Design review of a nanobody against gluconokinase

Target, gluconokinase: MNDRNPIIFVMGVSGSGKSTIGLLLAEKLHINFFDGDDFHPKENVKKMAEGIPLDDDDRQGWLERLNLLALENSEKGAIIACSALKTKYRSILQKGLEKKLHFVYLKGSFDEIMARLRQRQNHFMPPALLQSQFDTLEVPDDAITVSIMLTPDEITDQVIAQLKNKKAPL

Starting nanobody: QLQLVESGGGLVQAGGSLRLSCTASGSYAIMGWFRQGPGKEREFVAYINRSNGSTYYADSVKGRFTISRDNAKNTLYLQMNSLKSEDTAVYYCAAEKSLLTDEAVWGKGTRVTVSS

Here is the predicted structure of the unmutated complex.
């Protein structure tokens, strides 16, 4: 039973706080944090620098790289930030880890996310880009879901409590 | 070093028109306009995606403002028609170098005053 070193993907739309929550959660659990956006292949980085949105073929290799990252850390544990908005993306991420991997979904309404983004200095998130992420989002039914209106400490404490509960009956 | 220079602000009567320009000194993925009225928070106005030309507008300006670009001049335009006193603000150009980052480069702003 390797319950002290979980594999956790922190998911949600842009502005939901994936990195903030992921870093704090990693600190509390004493495991490494990885930002999934650092693992894009060069071609994806180039496309996004030109303003070209990624399609599902573009994401395939990136999601497989994040799955490999999770497998490489299966003994030590890892927290990985990744939007993971569609069910088929989450299926790629958890391949070979279906019993060990947890998704944490940072839930916020469009208005709650926009309000947070407006408060960040030097931030530029057009509402239509955020709306397209909400239109893409397939809300997970098997994730640990927490509200972004809670403080980061409250969010991470709830995640840790739910991780303990999910492991108890197994 | 991406830099943005706005121009075209000024005094205009309500119901009038004004055209703002923003010239970029480098490449960008998306570019757009924000504004800050007296005593108000900065708010989104409009943006355009470099690659496909898709445009998006705040509800408060839909049908009155048009964003467009000239890629050869690396310049973004905001055509403002049917101006209202509520449109009085400093208008800022902003750009992101990549869809991957949410960090923006901002211009210094150009003032638009709409009088009755």
């Amino acid at each position: 039973m390797n319950d002290r070193n979980p594999i956790i993907f922190v998911m949600g739309v842009s502005g939901s706080g994936k990195s903030t929550i992921g870093l704090l959660l990693a600190e509390k659990l004493h495991i490494n944090f990885f930002d999934g956006d650092d693992f894009h292949p060069k071609e994806n980085v180039k496309k996004m620098a030109e303003g070209i949105p990624l399609d599902d073929d573009d994401r395939q290799g990136w999601l497989e790289r994040l799955n490999l990252l999770a497998l490489e850390n299966s003994e030590k544990g890892a927290i990985i930030a990744c939007s993971a908005l569609k069910t088929k993306y989450r299926s790629i991420l958890q391949k070979g880890l279906e019993k060990k991997l947890h998704f944490v979904y940072l839930k916020g309404s469009f208005d709650e996310i926009m309000a947070r983004l407006r408060q960040r200095q030097n931030h530029f998130m057009p509402p239509a880009l955020l709306q397209s992420q909400f239109d893409t989002l397939e809300v997970p039914d098997d994730a640990i879901t927490v509200s972004i209106m809670l403080t980061p400490d409250e969010i991470t404490d709830q995640v840790i409590a739910q991780l303990k509960n999910k492991k108890a009956p197994l | 070093q991406l830099q943005l220079v706005e121009s075209g602000g000024g005094l205009v009567q309500a119901g009038g028109s004004l055209r703002l320009s923003c010239t970029a000194s480098g490449s960008y993925a998306i570019m757009g306009w924000f504004r800050q009225g007296p005593g108000k928070e900065r708010e989104f106005v409009a943006y355009i995606n470099r690659s496909n030309g898709s445009t998006y507008y705040a509800d408060s300006v839909k049908g009155r403002f048009t964003i467009s670009r000239d890629n050869a001049k690396n310049t973004l335009y905001l055509q403002m028609n049917s101006l209202k006193s509520e449109d009085t603000a400093v208008y800022y150009c902003a750009a992101e170098k990549s869809l991957l980052t949410d960090e923006a480069v901002w211009g210094k702003g150009t003032r638009v005053t709409v009088s009755s």

The site spanned two main stretches of the target. Around target Met48 to Pro53, binder Leu99 packed against side chains while binder Asn49 and Ser51 hydrogen-bonded to the backbone. Along target Arg120 to Leu129, a loop presented Phe124 to binder Ile30, Phe34, Tyr47, Glu96 and Ala104. Numbering is sequential along each chain and follows no antibody scheme. All structures, and every verdict on whether binding rose, fell or held, were computed rather than measured.

The first step, Glu96Leu, replaced a glutamate lying against target Phe124. Predicted binding became much stronger, and this became the working design. The leucine kept that contact and added target Pro126. A hydrocarbon probably suited these nonpolar rings better than a carboxylate, which is costly to shield from water.

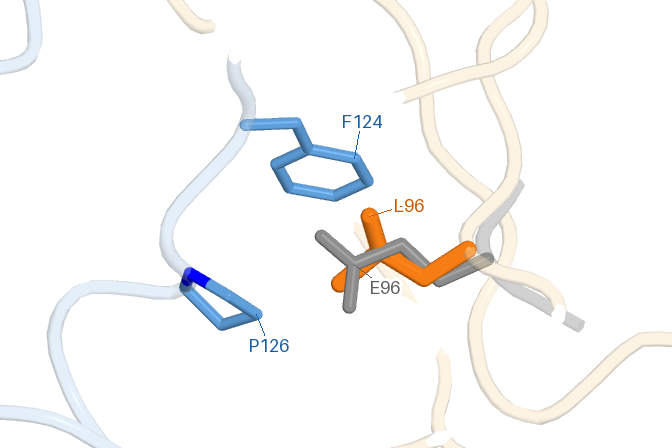
Glu96Leu beside target Phe124 and Pro126, with the old side chain gray, the new one orange and target residues blue. Each close-up shows one of several predicted models, with close polar atoms joined by dashes; some don't hold up in repeat predictions, and the text doesn't count them.

Leu99Phe+Leu100Trp changed two leucines: the first touched target Met48, Gly51, Ile52 and Pro53, the second target Asp37 and Met48. The modelled interaction got much weaker, and both leucines stayed. The variant could not be placed reliably, so crowding by either ring is only a possibility.

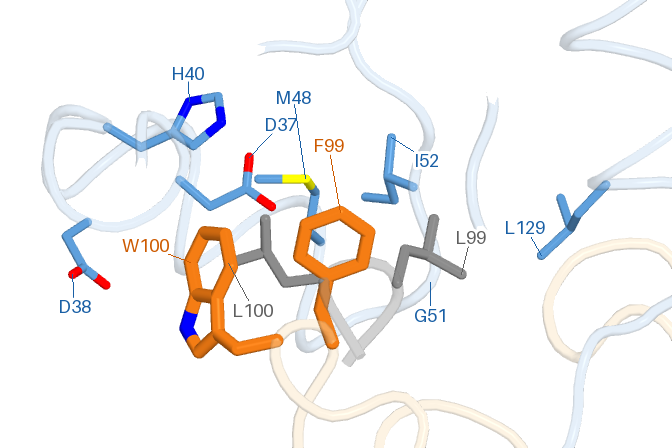
Leu99Phe+Leu100Trp laid onto the earlier design's pose, near target Asp37, Met48, Gly51 and Ile52.

Ser98Lys replaced a serine that only grazed target Met48 and Ala49. It was predicted to weaken binding greatly and was dropped. No dependable structure emerged to explain this, though a long, charged side chain may have been hard to accommodate.

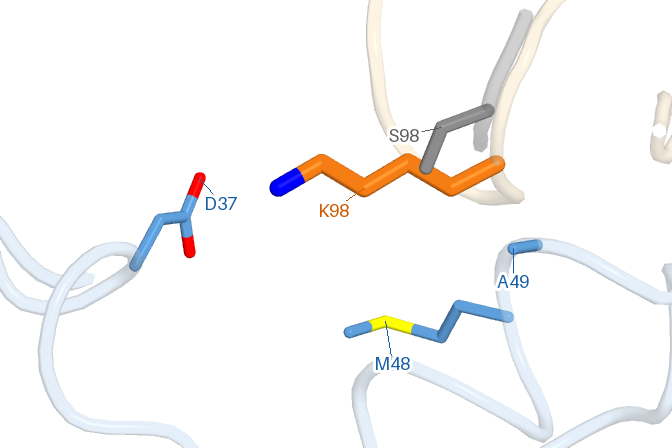
Ser98Lys with target Asp37, Met48 and Ala49.

Next came Ser51His+Asp102Ser. The old serine touched target Gly51 and Ile52, hydrogen-bonding to the former, while the aspartate bonded to target His123 and the Phe124 backbone. The predicted effect was positive, and both swaps were kept. The histidine retained the packing without the hydrogen bond, and the new serine kept only the backbone bond. These contacts do not explain the gain.

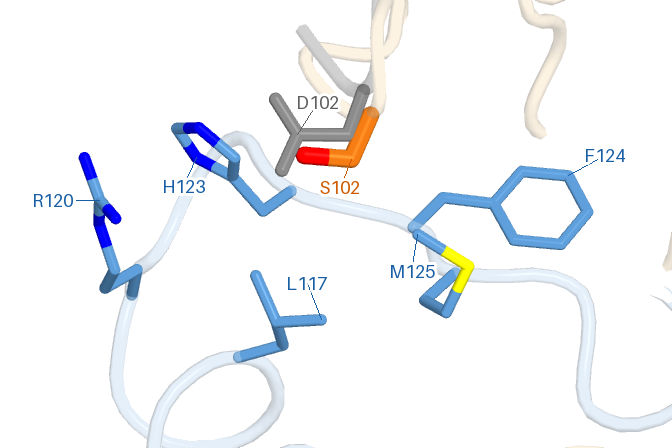
Asp102Ser with target Arg120, His123, Phe124 and Met125.

Leu100Ile+Ser102Leu altered the leucine on target Asp37 and Met48 and the serine bonded to target Phe124. Predicted binding was about the same, so the working design stood. The isoleucine kept both partners, while binder Leu102 held the backbone bond and also reached target Ser14, Leu117, His123 and Met125. The added contact brought no evident benefit.

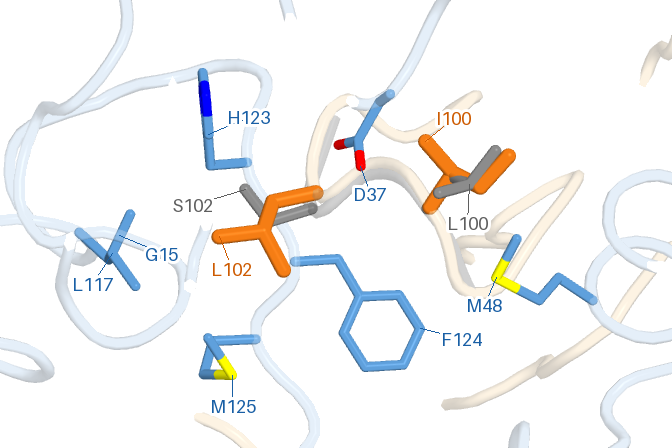
Leu100Ile+Ser102Leu with target Asp37, Met48, Leu117 and His123 to Met125.

Ser98Val+Ser102Tyr replaced the serine skimming target Met48 and Ala49 and the one bonded to target Phe124. The predicted effect was strongly negative, and neither swap was kept. The valine settled against Met48 and Ala49, and the tyrosine reached target Ser14, Met125, Pro126 and Gln133. However, binder Leu99 lost target Ile52 and Pro53, suggesting that added bulk disturbed an existing fit.

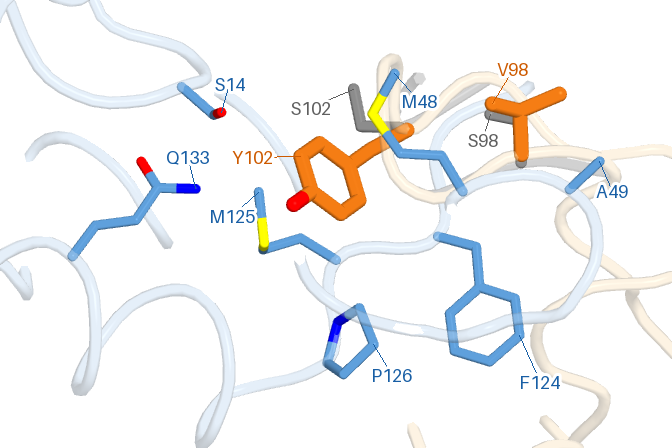
Ser98Val+Ser102Tyr with target Ser14, Met48, Ala49, Phe124 to Pro126 and Gln133.

His51Gly+Ser98Thr+Glu103Asp changed the histidine on target Gly51 and Ile52, the serine near target Met48 and Ala49, and a glutamate against target His123. The modelled interaction held roughly steady, and the set was not adopted. The new glycine traded packing for a backbone bond with target Glu50, the threonine stayed peripheral, and the aspartate hydrogen-bonded to His123. Gains and losses may have cancelled.

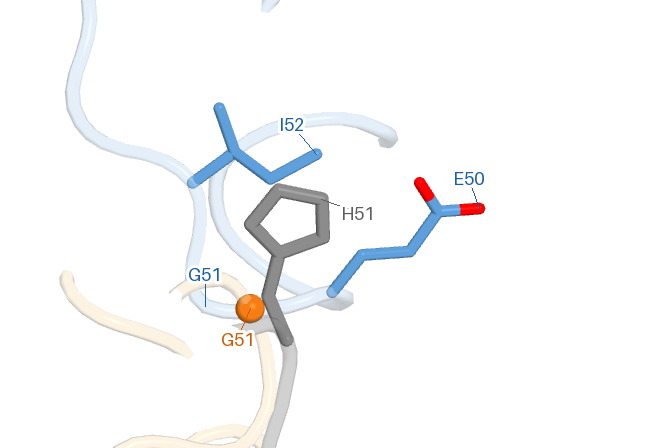
Binder His51Gly with target Glu50, Gly51 and Ile52.

Ala95Arg+Leu100Ile+Ala104Tyr followed. Binder Ala95 brushed target Phe124, Leu100 met target Asp37 and Met48, and Ala104 lay against Phe124 while bonding to the target Asn122 backbone. Predicted binding was far weaker, with no trustworthy arrangement, and the set was discarded. Since the isoleucine had been tolerated earlier, one or both enlarged alanines were the likelier cause.

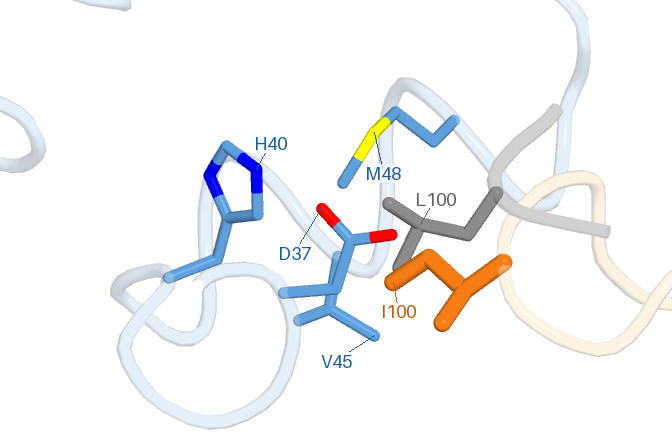
Leu100Ile with target Asp37, His40, Val45 and Met48.

Ser98Thr+Glu103Asp+Ala104Gly revisited the serine near target Met48 and Ala49, the glutamate on target His123, and the alanine at target Asn122 and Phe124. The modelled interaction got stronger, and all three entered the working design. The glycine kept the backbone bond but left Phe124, the other two made only faint contact, and binder Trp106 gained a hydrogen bond to the Asn122 backbone. Removing the methyl may have let the target loop settle better, although that swap was not tested alone.

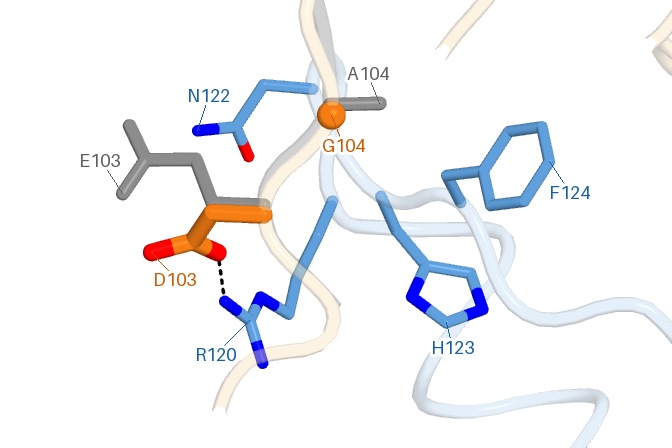
Glu103Asp+Ala104Gly with target Arg120, Asn122, His123 and Phe124.

Ile30Met+Gly104Phe replaced an isoleucine touching target Phe124 and Leu129 and the glycine bonded to target Asn122. The pair was predicted to weaken binding sharply and was set aside. The new ring reached Phe124, but binder positions 30, 94 and 96 all lost it. One new contact seemed a poor trade for that enclosure.

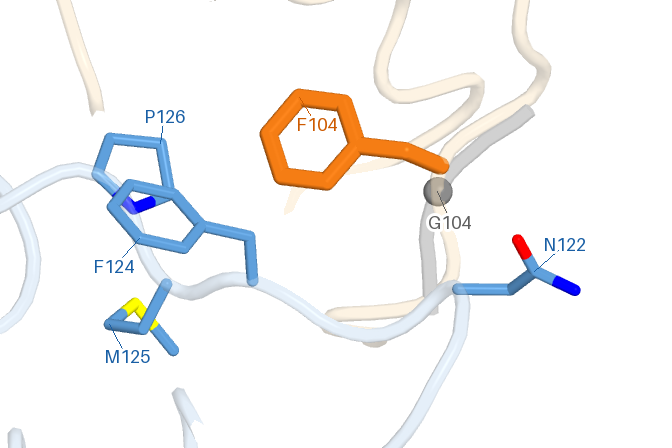
Gly104Phe with target Asn122, Phe124, Met125 and Pro126.

Ala94Leu enlarged a side chain already resting on target Phe124. Predicted binding was much weaker, so alanine remained. The leucine still met the ring, but binder Ile30, Phe44 and Tyr47 lost target Phe124, Pro126 and Leu129, respectively. The extra volume probably displaced the target loop.

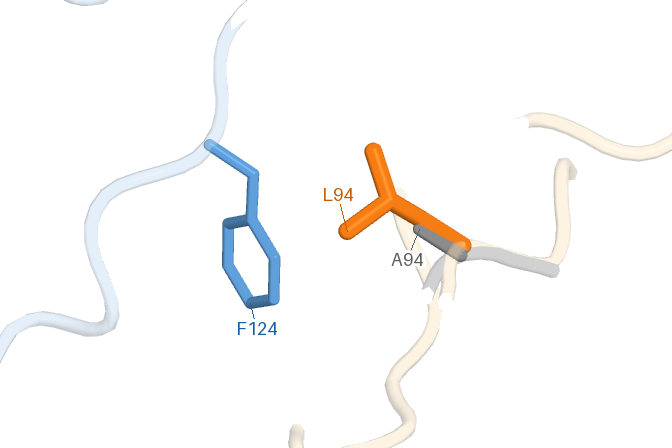
Ala94Leu with target Phe124.

Tyr47Leu+Ala94Phe changed the tyrosine on target Pro126 and Leu129 and the same alanine beside target Phe124. The predicted effect was strongly negative, and the working design stood. No reliable complex was obtained. Crowding at position 94 would fit the previous step, but losing the tyrosine may also have mattered.

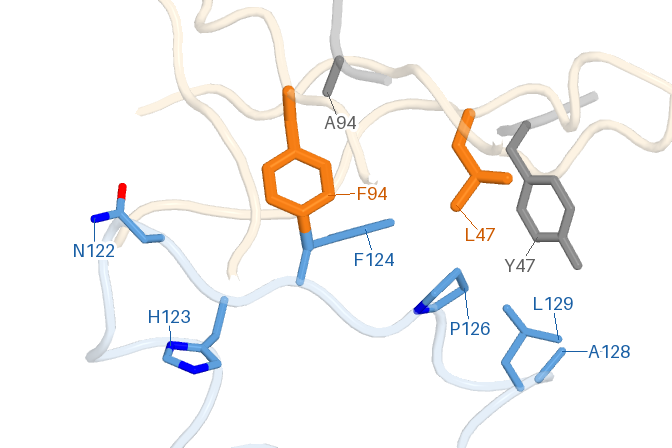
Tyr47Leu+Ala94Phe with target Phe124, Pro126, Ala128 and Leu129.

Gly104Thr added a side chain where only the backbone had engaged target Asn122. The modelled interaction got far weaker, and glycine was retained. The threonine touched target Phe124 and hydrogen-bonded to its backbone and that of Asn122, but binder Phe44 lost target Pro126 and Pro127, and binder Tyr47 lost target Leu129. The branched side chain appeared to shift the loop away from Phe44.

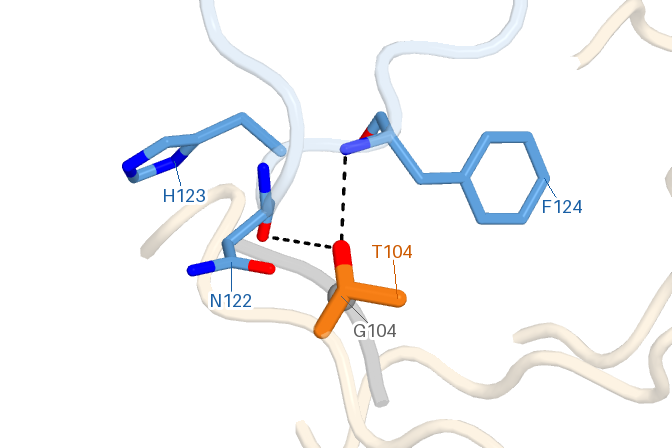
Gly104Thr with target Asn122, His123 and Phe124.

Ile30Leu moved the branch point of a side chain touching target Phe124 and Leu129. Predicted binding was essentially unchanged, and isoleucine stayed. The leucine kept only Phe124, suggesting that the Leu129 contact was dispensable here.

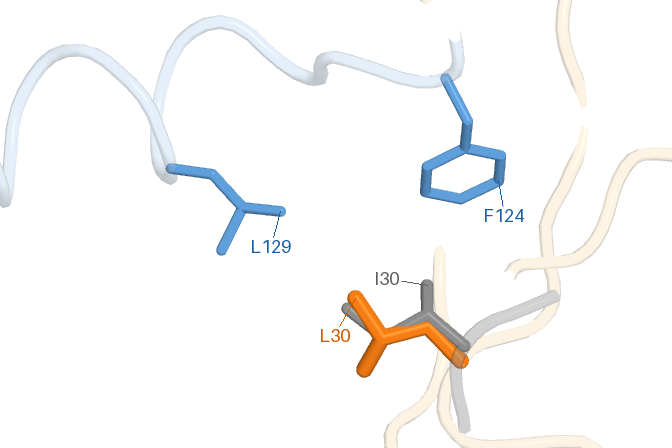
Ile30Leu with target Phe124 and Leu129.

Gly32Ala+Ser102Tyr changed a glycine just within reach of target Phe124 and the serine bonded to its backbone. The pair was predicted to weaken binding and was not kept. The alanine met the ring and the tyrosine added target Ser14, His123, Met125 and Leu129, but binder Phe44 lost target Pro126 and binder Tyr47 lost Leu129. Either enlargement could have nudged the loop.

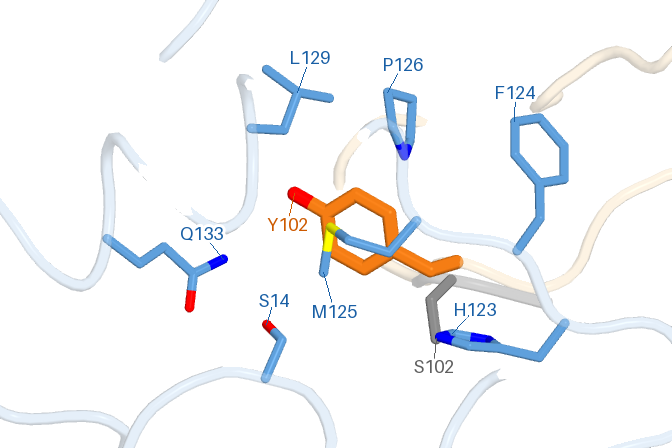
Ser102Tyr with target Ser14, His123, Phe124, Met125 and Leu129.

Ser102Asp restored the starting residue where serine bonded to the target Phe124 backbone. The predicted effect was neutral, and serine stayed. The aspartate kept the bond, which needs no particular side chain, and touched target Met125. This hinted that binder His51 drove the earlier paired gain, though the background had changed and its replacement by glycine had been tolerated alongside other swaps.

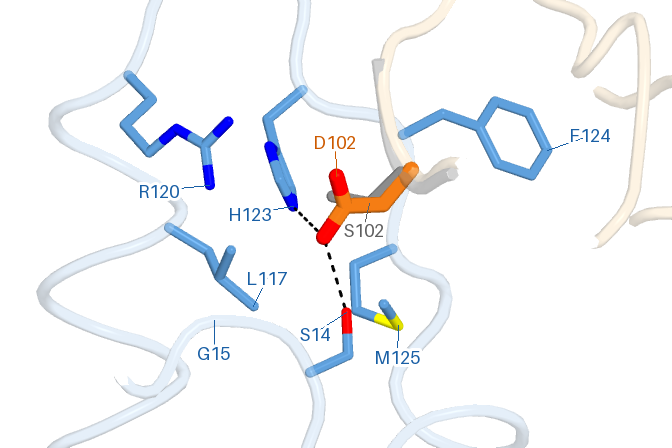
Ser102Asp with target Arg120, His123, Phe124 and Met125.

Ala29Leu+Ala94Met enlarged one alanine at the fringe of target Met48 to Gly51 and another against target Phe124. Predicted binding became far weaker, and both alanines were retained. The binder had no credible placement. Bulk at position 94 was again a plausible cause, with the role of position 29 unresolved.

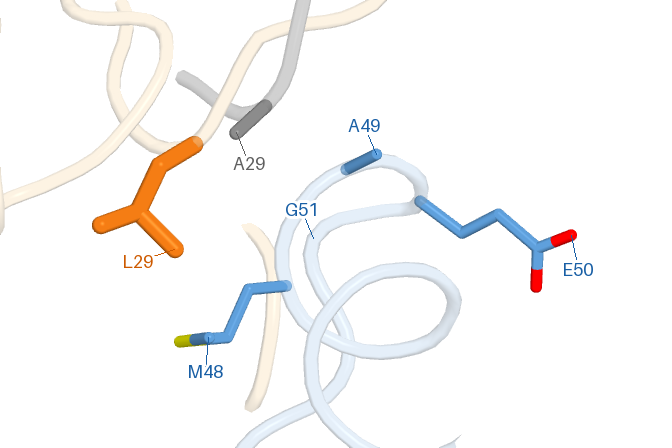
Ala29Leu with target Met48, Ala49, Glu50 and Gly51.

The best design overall carried Ser51His+Glu96Leu+Ser98Thr+Asp102Ser+Glu103Asp+Ala104Gly, and its predicted binding was much stronger than that of the start. Its sequence was: QLQLVESGGGLVQAGGSLRLSCTASGSYAIMGWFRQGPGKEREFVAYINRHNGSTYYADSVKGRFTISRDNAKNTLYLQMNSLKSEDTAVYYCAALKTLLTSDGVWGKGTRVTVSS

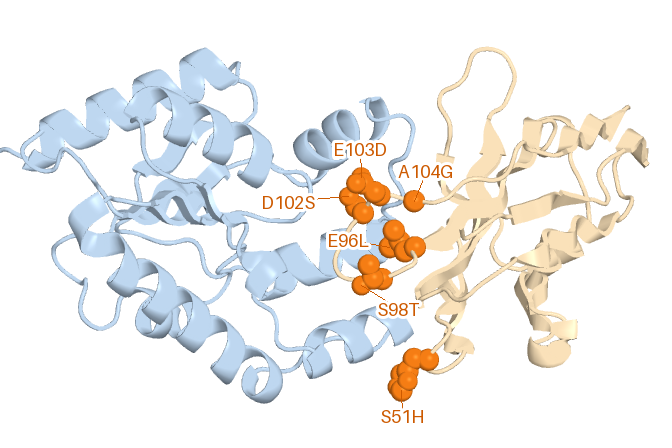
The whole final complex, with the target pale blue, the binder pale orange and side chains that differ from the start as orange spheres.

The predictions favored a nonpolar pocket with room for target Phe124, lined by binder Ile30, Phe34, Ala94, Leu96 and Trp106. Leucine in place of glutamate at 96 was the only gain traced to a single swap, while position 30 accepted isoleucine or leucine. Beside the pocket, the binder's aromatic Phe44, Tyr47 and Tyr56 covered target Pro126 to Leu129, and binder positions 102 and 104 held the loop through backbone hydrogen bonds. On the other stretch, the favored designs used aliphatic side chains at binder 99 and 100 around target Met48, with binder Asn49 and His51 at target Gly51.

The predictions also favored keeping binder 94 and 104 small, as alanine and glycine. Position 98 tolerated serine or threonine, and 102 tolerated serine, aspartate or leucine. They disfavored lysine at 98 and side chains larger than alanine at 94 or 104. Aromatics at 99, 100 and 102 also fared poorly, though they were tried only in combination. Extra contacts did not improve predicted binding when they came with bulk that unsettled the surrounding packing.